# Fitting a minibinder to the helices and loops of adenosylcobinamide kinase

How does a small protein hold on to a surface where greasy and polar groups lie side by side? On adenosylcobinamide kinase from Bacillaceae, the site in question mixes aliphatic side chains and tyrosine rings with acids, amides and exposed loop backbone. Covering the nonpolar parts is generally favorable, but each polar group stripped of water needs a new partner.

The target sequence: MGRHVLTFISGGARSGKSDWAEQFVLTQKEHPVYLATARVTDAEMESRITKHREDRNSRFQLTEEPVNLLDVLPEQGAVLLDCLTIWTANLLYQEHYSEQQVADALEAFLDEARRRELLLTIVSNDVNEAVLPDSVEVHRYVKVLEAGHRLLAKRADNVYQLQAGIPVCWKGKSL

The starting design, a 74-residue minibinder: MKEAYKKFVKRILEAGPNEYVAVYKEQSKKVAKLSDDDLQEFIELAKKYPPSGAIALVLVYSILKQELERRKKQ

Every structure here is computed, and every gain, loss or lack of effect is a computational estimate rather than a measurement. Each candidate is made from the best design so far, called the reference, and compared with it.

## Helices 2 and 4 of the binder

The first candidate, A54I/S62P, is predicted to destabilize the complex. Both positions lie in binder helix 4, where Ala54 rests against the target's Thr85 and Ile86, and Ser62 grazes its Glu137 and Val138. The mutant cannot be placed reliably on the target. Isoleucine may crowd the interface and proline may disrupt the helix, but their effects cannot be separated here.

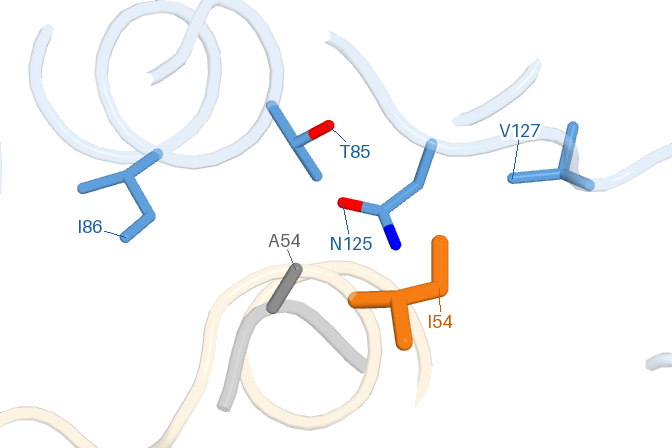
A54I beside target Thr85 and Ile86, with the old side chain in gray, the new one in orange and target residues in blue. These views use one predicted model apiece and draw its polar contacts as dashes; the text goes by what most predictions agree on, which may be fewer bonds.

V21A/K48E leaves predicted stability about where it was. In binder helix 2, Val21 contacts target Val131, whereas the smaller alanine meets Pro133. In helix 3, Lys48 makes a backbone hydrogen bond to target Thr41, and the glutamate finds no lasting partner. Neither original contact seems essential, and the reference stays.

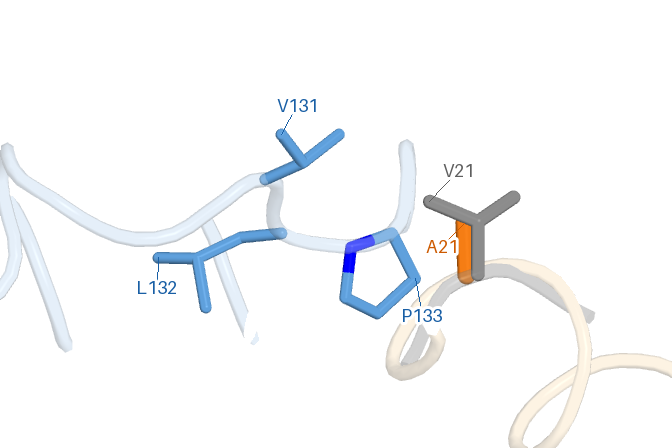
V21A with target Val131, Leu132 and Pro133.

With Y24A/V58G, the prediction is a strongly destabilized complex. The binder's Tyr24 lies over target Pro133 and Ser135, hydrogen bonding to the serine, while its Val58 leans on target Tyr141. Without those side chains, no dependable binding arrangement emerges. Lost packing is a likely cause, and glycine may also loosen helix 4, though neither mutation is tested alone.

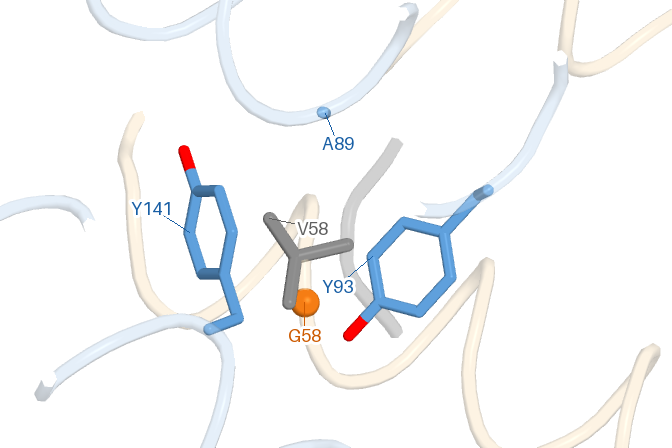
V58G with target Ala89, Tyr93 and Tyr141.

I55L is predicted to be neutral. Ile55, in binder helix 4, touches target Val127 and Leu132. Leucine keeps only Leu132, while a backbone hydrogen bond appears between binder Pro17 and target Val131. The two isomers are similarly greasy, which may explain why they serve about equally well.

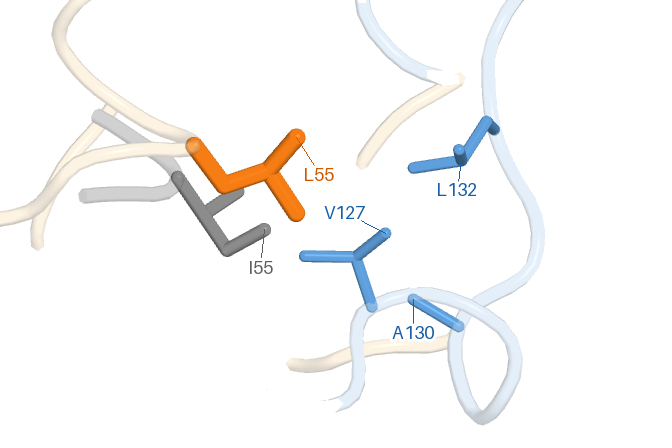
I55L near target Val127, Ala130 and Leu132.

## Polar and aromatic contacts around the site

For Q66E, computed stability hardly moves. Gln66 of binder helix 4 only brushes target Ser135, and glutamate forms a hydrogen bond with it. That bond probably replaces similar ones to water, leaving little net gain.

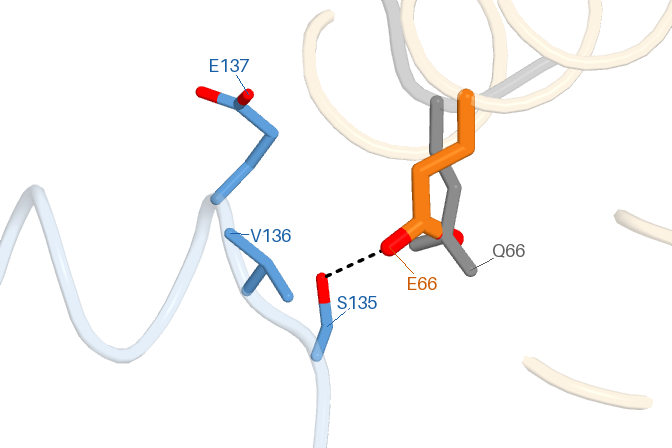
Q66E next to target Ser135, Val136 and Glu137.

Y24W is predicted neither to stabilize nor to destabilize the complex. Tryptophan covers target Pro133 and Ser135 as tyrosine does, but gives up the hydrogen bond to the serine. This suggests that whatever binder position 24 contributes comes more from its ring than from its hydroxyl.

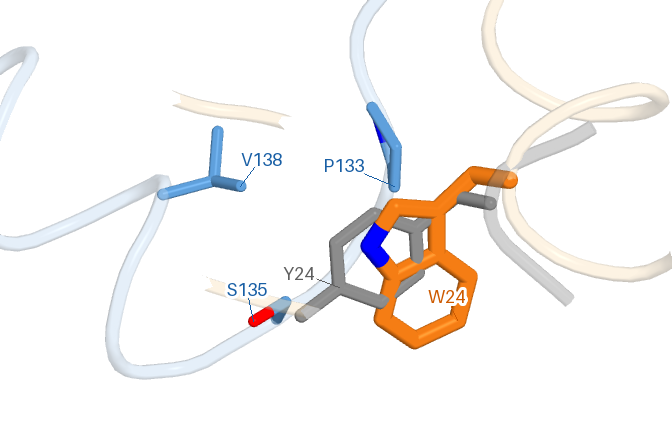
Y24W with target Pro133, Ser135 and Val138.

The next candidate, K65V, has no appreciable effect on predicted stability. Lys65 in binder helix 4 forms a salt bridge with target Glu137, and valine keeps the contact without the charge. Elsewhere, binder Tyr49 gains target Thr41, and binder Ile55 loses target Val127. The salt bridge appears dispensable, as ion pairs open to water often are.

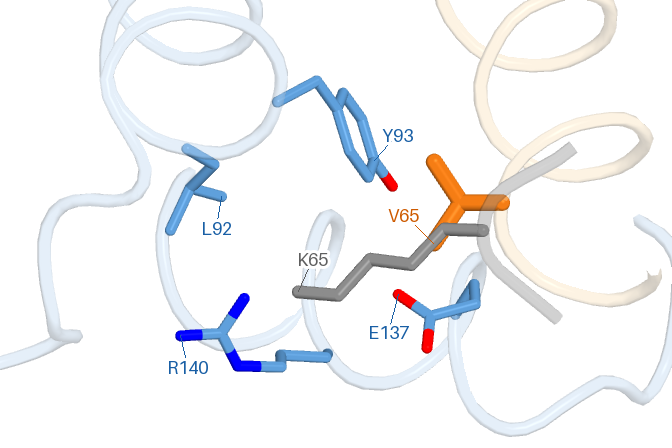
K65V with target Tyr93, Glu137 and Arg140.

L57W comes out level with the reference in predicted stability. From binder helix 4, Leu57 touches target Ala89, and the larger tryptophan also reaches Tyr93 and Gln94. Binder Pro17 gains its backbone bond to target Val131, but binder Pro50 leaves target Arg39. These changes may simply offset one another.

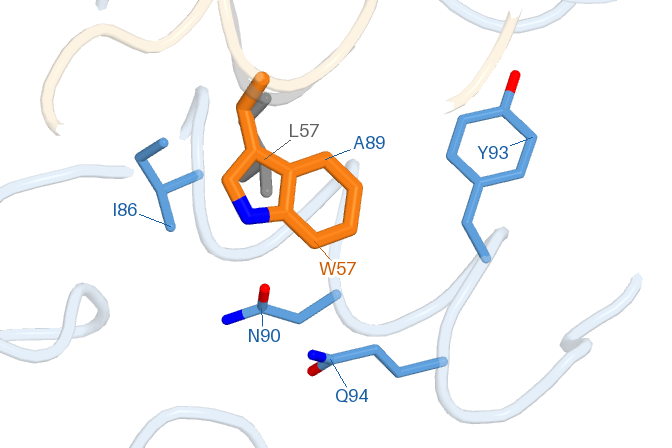
L57W alongside target Ala89, Tyr93 and Gln94.

## Helix 3 and the loop into helix 4

K47I is expected to leave the complex about as stable as before. In binder helix 3, isoleucine settles against target Gln94, which lysine scarcely reaches. The binder's Tyr24, Tyr49 and Ser62 gain contacts with target Val138, Thr41 and Tyr93, respectively, while its Lys65 loses the salt bridge. The added contacts bring no evident benefit, so the starting design remains the reference.

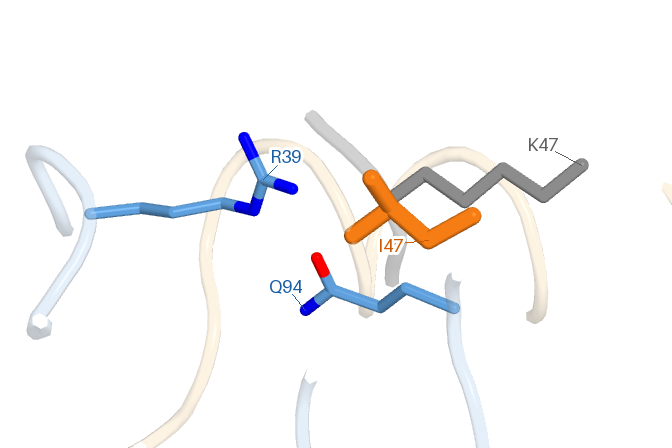
K47I with target Arg39 and Gln94.

S52N is predicted to stabilize the complex. Ser52, in the binder loop before helix 4, makes only glancing contact with target Ile86. Asparagine instead nestles against target Thr41 and Met45, and the backbone bond between binder Pro17 and target Val131 forms. Since that bond also appears in neutral candidates, the longer reach of asparagine is the likelier explanation. S52N is carried into the new reference.

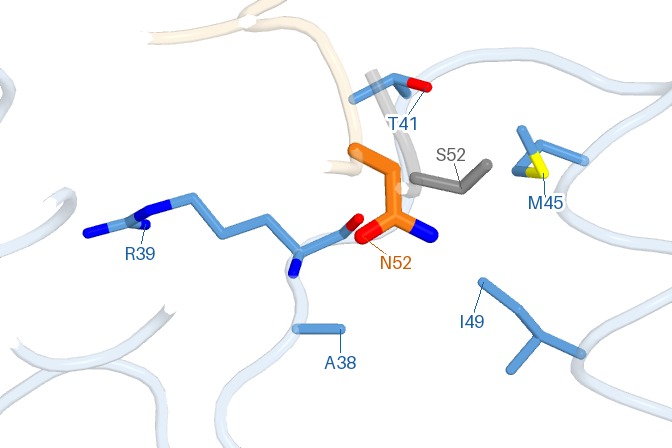
S52N near target Arg39, Thr41 and Met45.

A54G brings a large predicted stabilization. Alanine's methyl group presses on target Thr85 and Ile86, whereas glycine only skims those residues, Ala89 and Tyr141. The new packing is elsewhere: binder Val21 meets target Leu132, Ile55 meets target Tyr141, and Val58 meets target Glu137.

Glycine usually costs a helix some stability, but removing the methyl plausibly lets helix 4 seat more closely, so that its neighbors fit better. That reading also agrees with the poor result for the pair containing the bulkier Ile54. The reference now carries S52N/A54G.

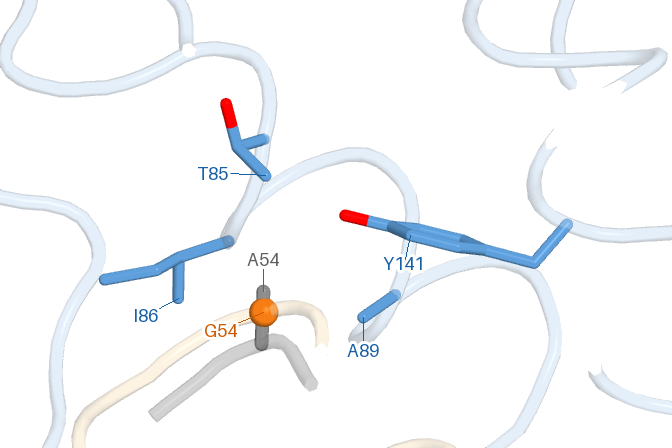
A54G facing target Thr85, Ile86, Ala89 and Tyr141.

## Helix 4 against the target's tyrosines and Glu137

Together, I55M/K65H are predicted to stabilize the complex. Binder Ile55 contacts target Val127, Leu132 and Tyr141, while methionine lies against Val138 and Tyr141. Its flexible, unbranched chain may suit this nonpolar patch of target helix better.

Binder His65 has no persistent contact, so the salt bridge to target Glu137 goes. The binder also loses the Pro17 backbone bond and the contacts of Tyr20 and Val21 with target Leu132. This candidate alone cannot apportion the credit, and both mutations join the reference.

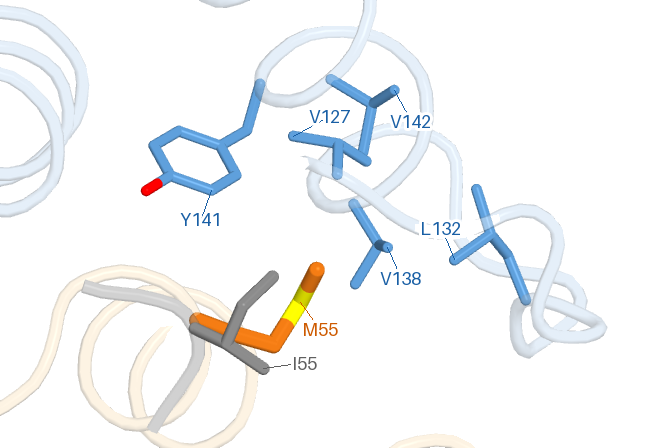
I55M among target Val127, Leu132, Val138 and Tyr141.

Y61W sharply destabilizes the modelled complex. In the reference, Tyr61 of binder helix 4 spans target Tyr93, His96 and Glu137. Tryptophan retains only Tyr93, and a new contact between binder Tyr49 and target Asp42 does not compensate. The wider indole probably fits poorly here, although the same exchange is tolerated at binder position 24.

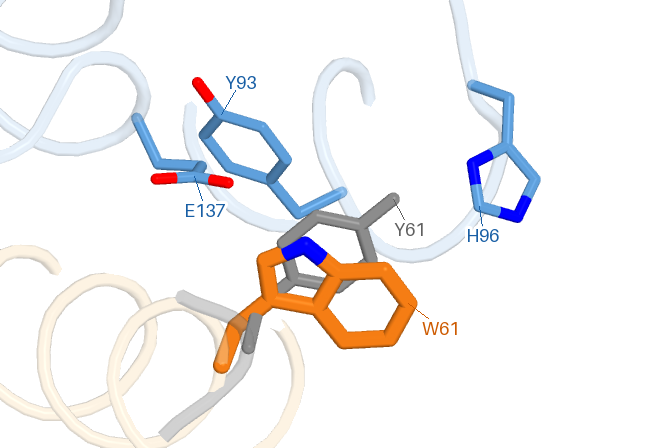
Y61W with target Tyr93, His96 and Glu137.

The reversion H65K makes little difference to predicted stability. Lysine restores the salt bridge with target Glu137, while binder Tyr61 loses touch with target His96. Because this candidate keeps Met55 and fares as well as the reference, I55M is the likely source of the earlier pair's gain. His65 stays in the reference.

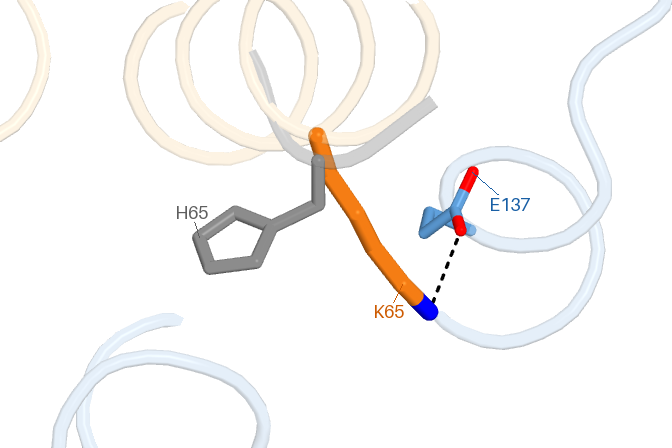
H65K opposite target Glu137.

## Loop contacts on both partners

P50S is predicted to destabilize the complex severely. In the reference, Pro50 of the binder loop sits against target Gln94, but serine makes only faint contact with target Ile86. The binder shifts, pulling its Val21 off target Val131 and its Met55 off target Val138 and Tyr141. Binder Tyr24 gains a hydrogen bond to target Ser135 and contact with Val138, and binder Lys47 reaches target Gln94, without making up the loss. Proline's rigid ring may hold the loop in a shape that positions helix 4.

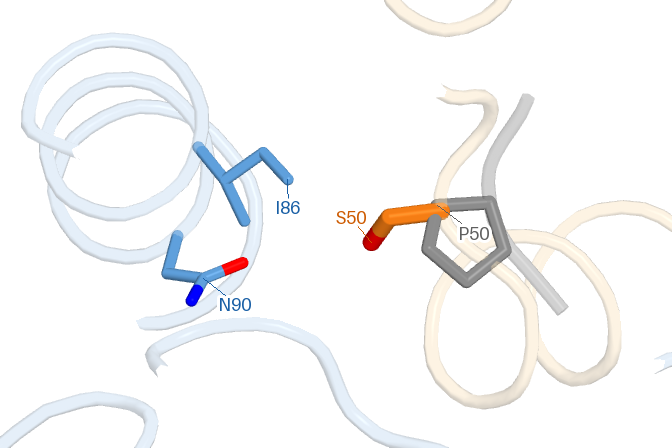
P50S near target Ile86 and Asn90, with the old binder laid onto the new pose.

For V21E, a large destabilization is predicted. Binder Val21 rests on target Val131, whereas glutamate moves to Pro133 and hydrogen bonds to the backbone of Asp134. The binder again shifts, with the same gains at Tyr24 and Lys47. Its Met55 loses target Val138 and Tyr141, and its Val58 loses target Tyr93. Alanine is tolerated here in an earlier background, so the trouble is probably a charge beside a nonpolar stretch of loop, more than the loss of valine.

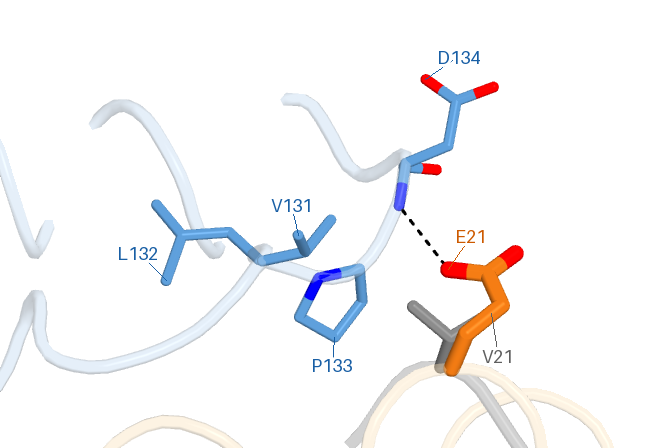
V21E along target Val131, Leu132, Pro133 and Asp134.

## The interface as a whole

The best design is S52N/A54G/I55M/K65H. It is predicted to form a far more stable complex than the starting design, and its interface is modelled with confidence.

Its sequence: MKEAYKKFVKRILEAGPNEYVAVYKEQSKKVAKLSDDDLQEFIELAKKYPPNGGMALVLVYSILHQELERRKKQ

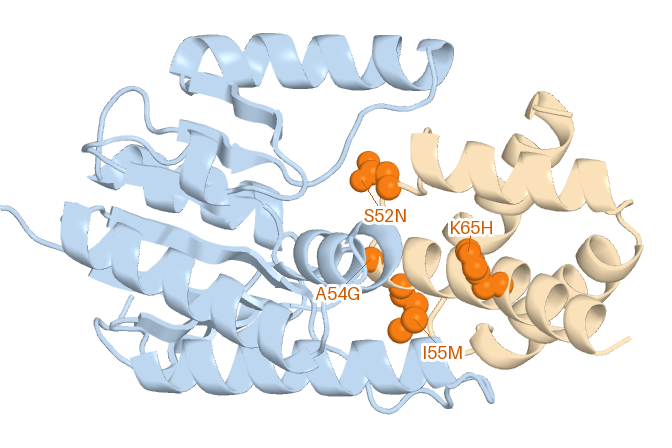
The whole final complex, with the target in pale blue, the binder in pale orange and side chains that differ from the start as orange spheres.

The predictions favor a binder whose helix 4 fits closely against the target's helices. That means glycine at position 54, flexible nonpolar methionine at 55 against target Val138 and Tyr141, and tyrosine at 61 across target Tyr93, His96 and Glu137. Between them, binder Val58 contacts both target tyrosines and seems worth keeping. In the preceding loop, they favor proline at 50 and asparagine at 52. On helix 2, a small nonpolar residue at 21 and an aromatic ring at 24 suit the target loop from Val131 to Ser135.

They argue against glutamate at binder position 21, serine at 50 and tryptophan at 61, as well as trimming 24 and 58 together or combining bulk at 54 with proline at 62. A salt bridge from 65, an added hydrogen bond from 66 and extra packing from 47 or 57 offer little predicted benefit. This site appears to reward a close fit more than additional contacts.